# Mutating a minibinder against a HicB-like antitoxin

The target is a bacterial protein containing a HicB-like antitoxin domain, and the binder is a 64-residue minibinder.

Target sequence: MKYVIIIHKDSESDYGVTVPDLPGCFSAGSTLDEAIENTREAIECHLEGLLLDGESVPAPLPVEIHQLNPNYLGGTWSTIHLDFNDENFHYLISTS

Starting design: MKFRKIEKENVTIEEFKEELKKNGIEVIRQTEVNGETYLKVFVDDFYIYIRVEEKKLKFTFYYP

Structure prediction before any mutation:
């Protein structure tokens, strides 16, 4: 599965990453590679957290929908691919 | 956009939760699954999930 991300950096900050389809999912890193890997972990954690709350994994919207949001102006758009198996995680939380 | 960071080493989960509270981050729920602890927190109108392991010597959390 994949999620759109927006990467932001100014001259005085780390790389900051927002995941528009997952409100509240944020990450950062001192390098671009670190920020991306931290974001993959943050997405996995967020999805696991939603399942713990009894919610389903959100389907990603097209990037064009998110690009209409003026709060994301000035960032760099990208996509993160991850291997998330909500069925296996959901089984684990039902037995713990 | 500038992100804030909370990072603590050699602390318990309870000590980390106290640091979150000091920074205005409310811990809503704690859940234990398969040897991992999940914290649901609320800050600046966002619910954020944090996965922590007590055996991990370092806890790191980024928020806007």
């Amino acid at each position: 599965m994949k999620y759109v991300i927006i990467i932001h950096k100014d001259s005085e900050s780390d790389y900051g990453v927002t995941v528009p389809d997952l409100p509240g999912c944020f990450s950062a890193g001192s390098t671009l590679d670190e920020a991306i890997e931290n974001t993959r972990e943050a997405i996995e954690c967020h999805l696991e957290g939603l399942l713990l709350d009894g919610e389903s994994v959100p389907a990603p919207l097209p990037v064009e929908i998110h690009q209409l949001n003026p709060n994301y102006l000035g960032g760099t758009w990208s996509t993160i691919h991850l291997d998330f198996n909500d069925e296996n995680f959901h089984y684990l939380i039902s037995t713990s | 956009m500038k992100f804030r960071k909370i990072e603590k080493e050699n602390v318990t989960i309870e000590e980390f939760k106290e640091e979150l509270k000091k920074n205005g981050i409310e811990v809503i729920r704690q859940t234990e699954v398969n040897g991992e602890t999940y914290l649901k927190v609320f800050v600046d109108d966002f619910y954020i999930y944090i996965r922590v392991e007590e055996k991990k010597l370092k806890f790191t959390f980024y928020y806007p």

All structures here are computed, and each outcome comes from comparing how predicted interfaces score, with nothing measured.

The starting design lays its strands against the target. Binder F3, F46, I48, Y62 and P64 gather around the strand bearing target F26. Binder R29, Y38, K40, Y49 and R51 face the helix spanning target C45 to D53, while binder V33 reaches target F89 and I93.

Each variant is made from the incumbent, the best design so far, and compared with it. Only superior variants are carried forward. Residues belong to the binder unless marked as the target's.

## Variant 1

What do Y38W and R51P do?

Prediction: The pair is deleterious. Target E48 loses both its hydrogen bond from Y38 and its salt bridge with R51. Proline also suits strands poorly, so either mutation could be responsible.

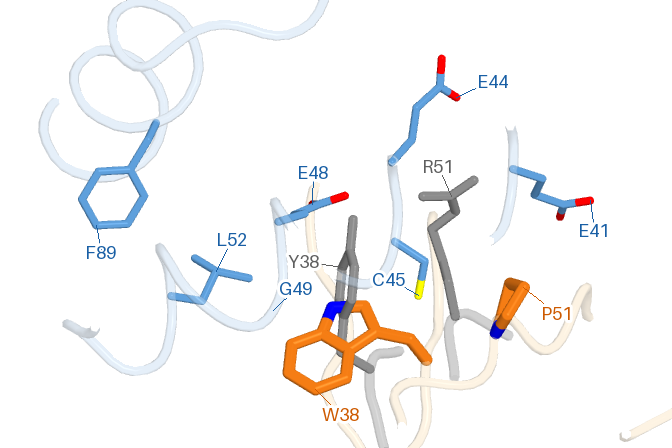
Y38W and R51P near target C45, E48 and L52, with old side chains gray, new ones orange and target residues blue. Dashes in these pictures mark polar contacts in a single prediction; only those that persist from model to model count as bonds in the text.

## Variant 2

How do R29E and R51K fare?

Prediction: They are about neutral. K51 preserves the salt bridge to target E48. E29 replaces the bridge to target D53 with a nearby like charge, which suggests that this bridge is dispensable.

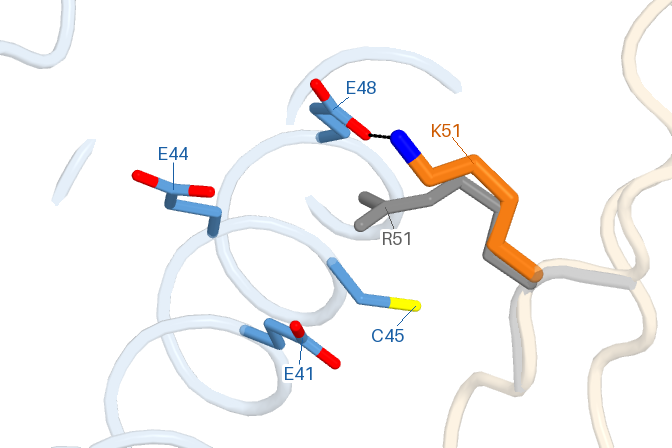
R51K beside target C45 and E48.

## Variant 3

What follows from E32S and Y62W?

Prediction: The score hardly moves. Position 32 has little contact to lose, and W62 still rests on target S27 and A28 while also reaching target D14.

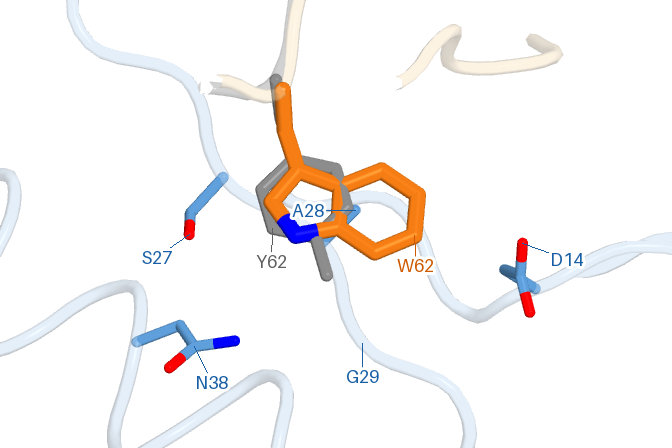
Y62W near target D14, S27 and A28.

## Variant 4

How does I48T with R51A compare?

Prediction: It is roughly level with the incumbent. T48 trades packing on target G24 and F26 for a hydrogen bond to that glycine's backbone. A51 gives up the salt bridge to target E48, a loss that seems either cheap or offset.

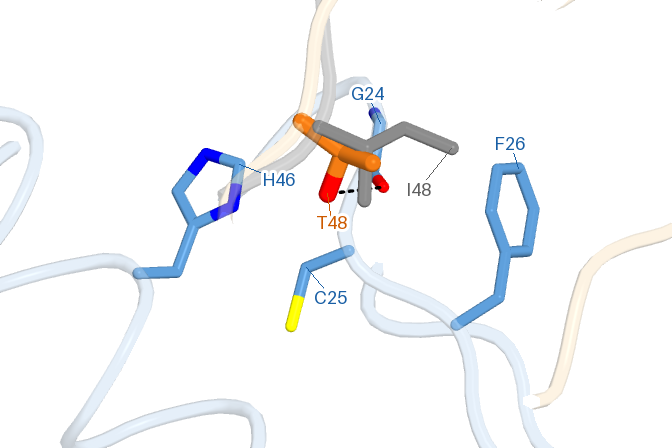
I48T beside target G24 and F26.

## Variant 5

What is the effect of M1I and F46L?

Prediction: The effect is neutral. I1 still touches target H8, though the backbone hydrogen bond goes. Leucine covers target G24 and F26 as phenylalanine does, so position 46 apparently needs no ring.

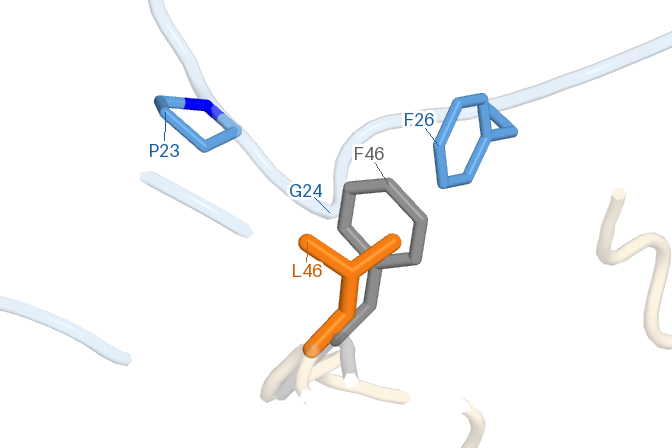
F46L near target P23, G24 and F26.

## Variant 6

Where do F3V and Y62F leave the design?

Prediction: It is a comparable predicted binder. V3 exchanges target V17 for target A28, and F62 adds contact with target F26, leaving much the same surface covered.

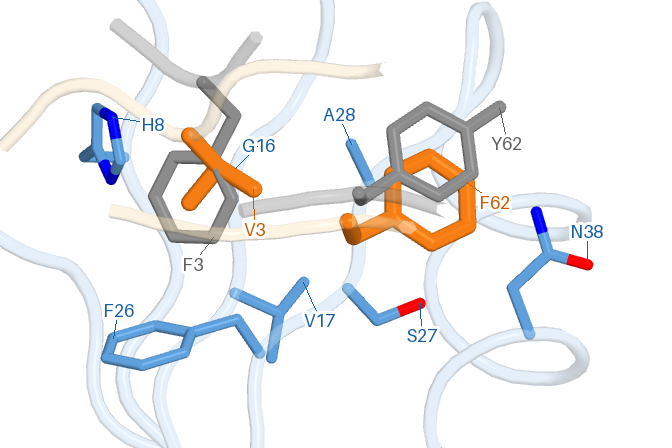
F3V and Y62F near target G16, F26, S27 and A28.

## Variant 7

What happens with F3N and R51N?

Prediction: The variant is inferior by the score. N3 hydrogen-bonds to the backbone of target D14 but no longer packs against target G16, V17 or S27. N51 drops the bridge to target E48, and I48 leaves target F26. The losses may add up.

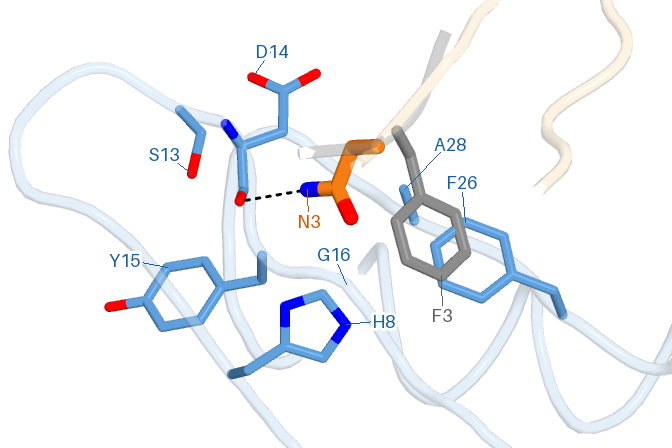
F3N near target D14, G16 and F26.

## Variant 8

What do F3T and Y62Q bring?

Prediction: Together they are about neutral. Both aromatic rings give way to polar side chains that only graze the target, while M1 gains target G16. The contacts do not explain why so much lost packing is tolerated.

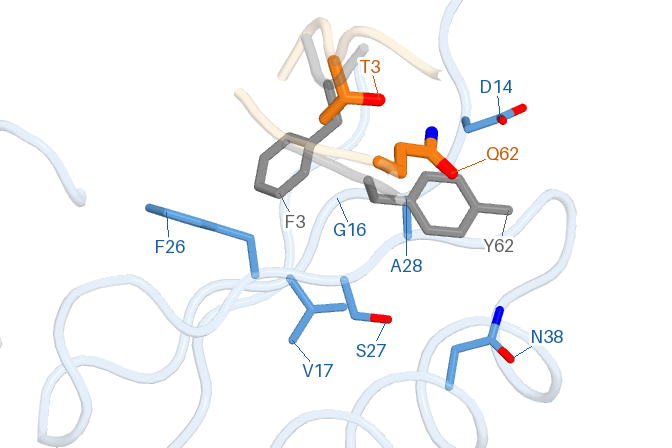
F3T and Y62Q near target D14, F26 and A28.

## Variant 9

How does the design respond to K40E and I50N?

Prediction: It becomes a far poorer predicted binder. The variant cannot be placed reliably, so its contacts are unknown. Glutamate may repel target D53, the salt-bridge partner of K40. I50 scarcely meets the target, but a polar replacement could unsettle the binder's fold.

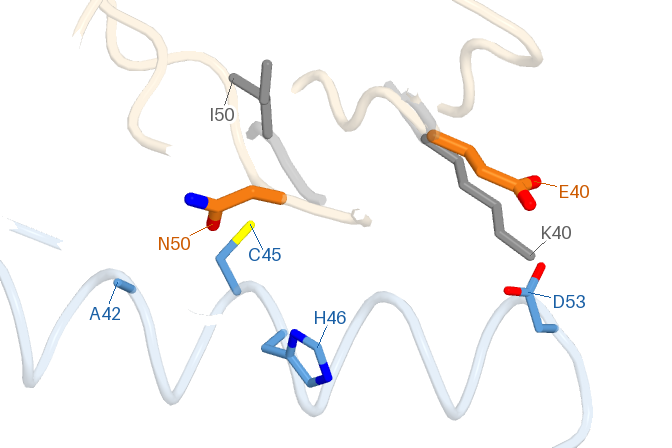
K40E and I50N laid onto the earlier design's pose, near target C45 and D53.

## Variant 10

What comes of N34G and Y47S?

Prediction: The pair is beneficial, and this variant becomes the incumbent. Whereas N34 only brushes target L92, G34 makes a backbone hydrogen bond to target S96, perhaps because glycine lets the loop bend more freely. Position 47 stays at the fringe of the interface, and neighbouring F46 gains target P23. Neither mutation can be credited alone.

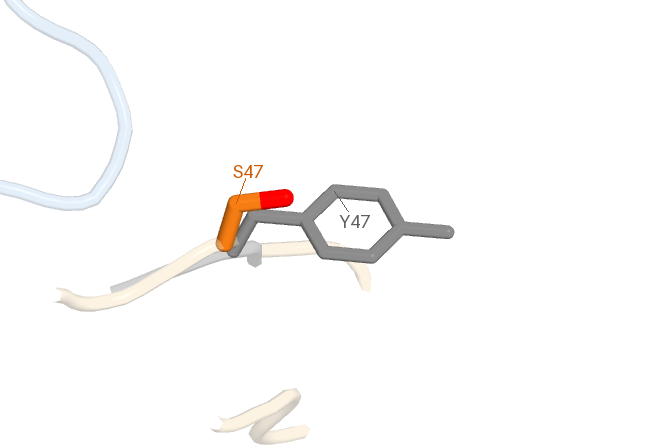
Y47S, with no target residue close enough to draw.

## Variant 11

How do R29K and F46I compare with the new incumbent?

Prediction: They are inferior by the score. K29 keeps the bridge to target D53, but I46 only skims target P23 and G24 and loses target F26. Since leucine is tolerated here, isoleucine's branching near the backbone may be the difficulty.

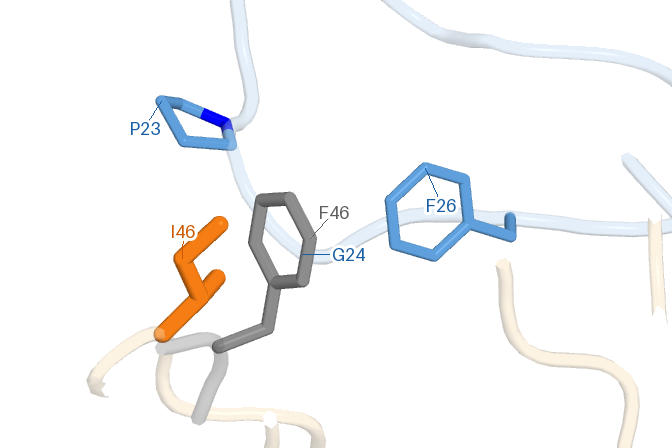
F46I near target P23, G24 and F26.

## Variant 12

What do K40Y and I50V do?

Prediction: They are strongly deleterious. Y40 forfeits the salt bridge to target D53 and finds no lasting contact, and the hydrogen bond from G34 to target S96 disappears. Position 50 remains marginal to the interface, making the lost lysine the likelier cause.

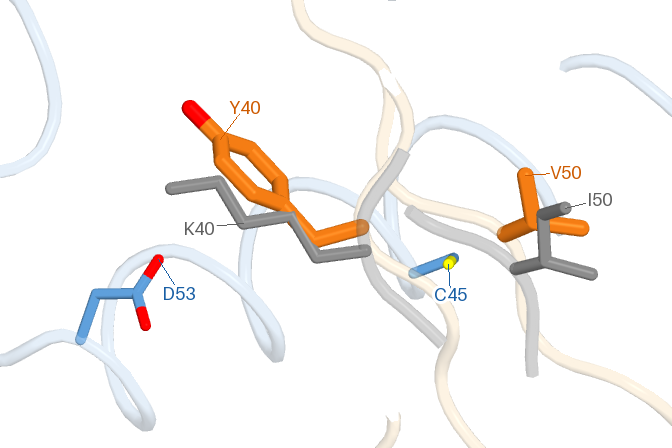
K40Y and I50V with target C45 and D53.

## Variant 13

How do R29Y and P64N fare?

Prediction: The variant about ties the incumbent. Y29 packs against target D53 and hydrogen-bonds to it in place of the salt bridge, while N64 maintains contact with target F26.

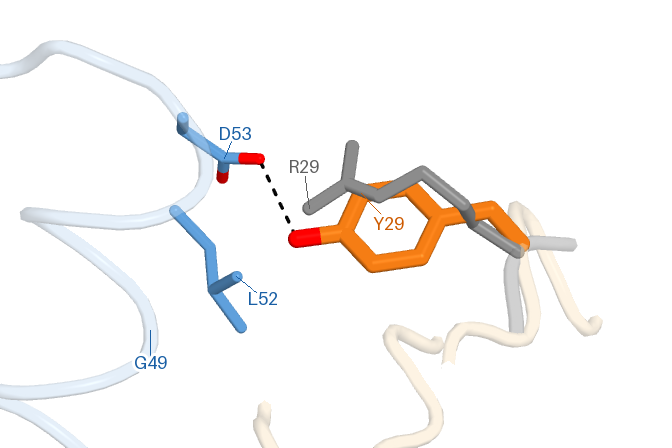
R29Y beside target L52 and D53.

## Variant 14

What follows from F46D and R51I?

Prediction: The result is a much poorer predicted binder. D46 loses target P23 and F26, and I51 cannot pair with target E48. Variant 4 tolerates losing that pairing, so suspicion falls mainly on placing a charge against a nonpolar patch.

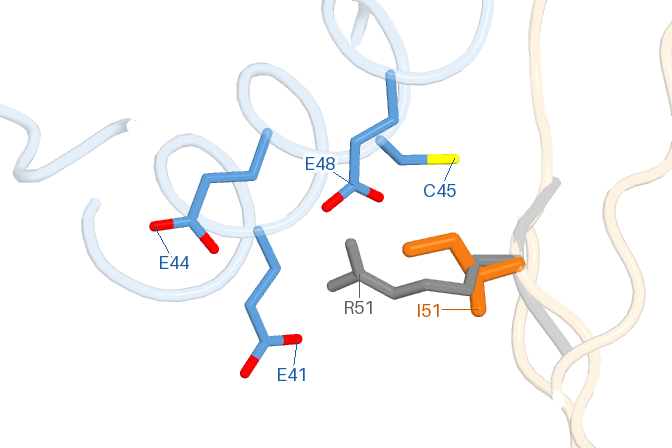
R51I beside target C45 and E48.

## Variant 15

What is the effect of Y38I and Y62F?

Prediction: The combination is deleterious. I38 holds target L52 but loses the hydrogen bond to target E48 and the packing on target F89, and nearby V33 and G34 also shed contacts. F62 keeps tyrosine's partners, which points toward position 38.

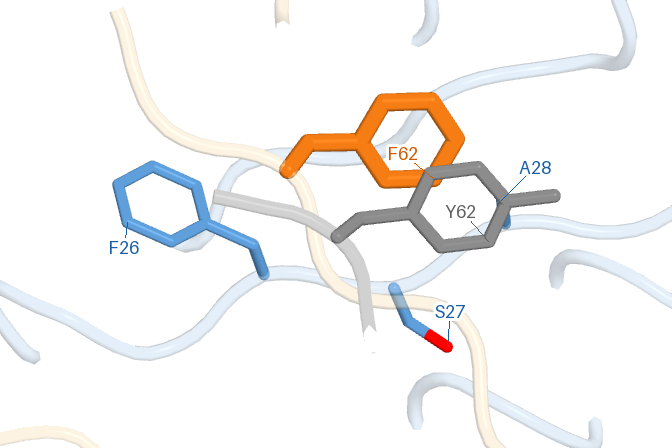
Y62F near target F26, S27 and A28, with the old binder laid onto the new pose.

## Variant 16

Where do M1L and V33W leave the design?

Prediction: It is inferior by the score. L1 settles against target H8, but W33 loses target F89 and I93. Y38 also parts from target F89, and G34 from target S96, as though tryptophan is too bulky for this corner.

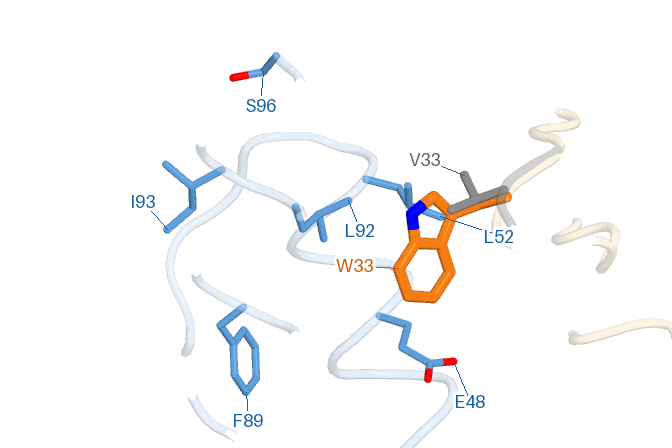
V33W among target L52, F89, L92 and I93.

## Variant 17

What happens with I48K and I50V?

Prediction: They give a poorer predicted binder. K48 makes only glancing contact with target G24 and F26, where isoleucine packs, and Y49 loses target H46. Threonine is tolerated at 48, so lysine's charge or length may be at fault, though V50 could contribute.

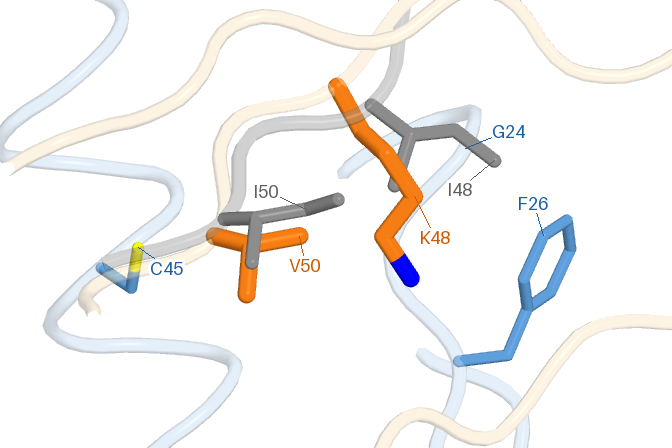
I48K and I50V near target G24, F26 and C45.

## Variant 18

What do F3I and Y62F bring?

Prediction: The variant is superior by the score and becomes the incumbent. I3 shifts to target D14 and A28. F62 takes over target G16, V17 and F26 from F3 and also reaches target H8 and T18. Y62F makes no such move in variants 6 or 15, so the rearrangement seems to depend on its context.

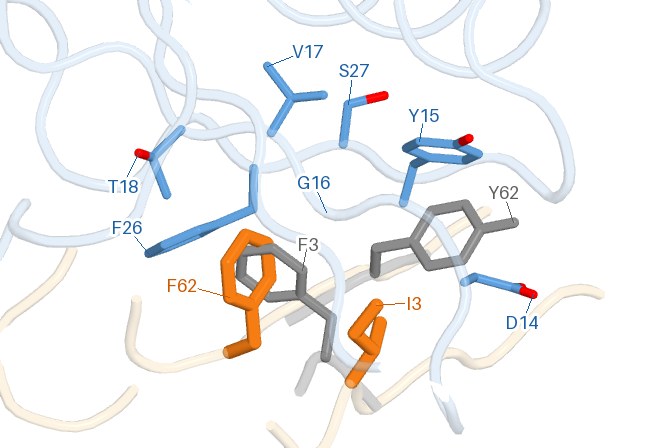
Y62F and F3I near target D14, G16, V17, T18 and F26, with the old binder laid onto the new pose.

## What this target wants

The best design is variant 18, which carries F3I, N34G, Y47S and Y62F. It is a far better predicted binder than the start, and its interface is modelled with confidence.

Final design: MKIRKIEKENVTIEEFKEELKKNGIEVIRQTEVGGETYLKVFVDDFSIYIRVEEKKLKFTFFYP

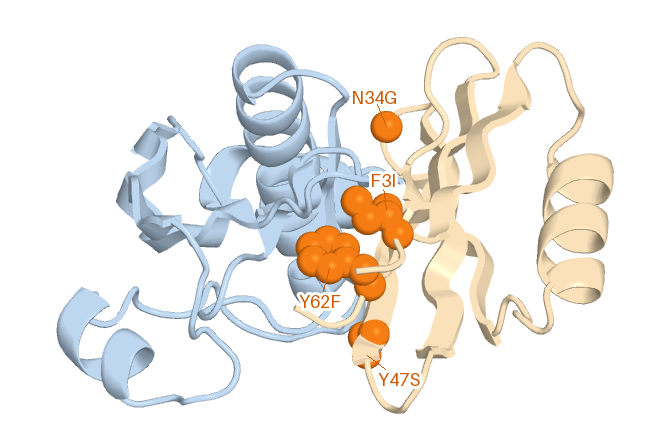
The final complex, with the target pale blue, the binder pale orange and side chains that differ from the start as orange spheres.

Because the mutations come in pairs, preferences at single positions are inferences. Along the target's helices, the predictions favor lysine at 40 to pair with target D53, and tyrosine at 38 to hydrogen-bond to target E48 while packing on target L52 and F89. Compact valine suits 33, and glycine at 34 is favored together with serine at 47. Y49 contacts the target broadly but is untested. The salt bridges from 29 and 51 appear more negotiable.

Around target F26, the predictions favor phenylalanine or leucine at 46 and an uncharged residue such as isoleucine or threonine at 48. Positions 3 and 62 accept several combinations, with the gain coming from I3 alongside F62, whose ring lies against the target's strands.

The changes to avoid, by these predictions, are removing the positive charge at 40, replacing the tyrosine at 38, adding bulk at 33, and putting aspartate or isoleucine at 46 or lysine at 48. I50 is also best left alone, since every variant that alters it scores lower.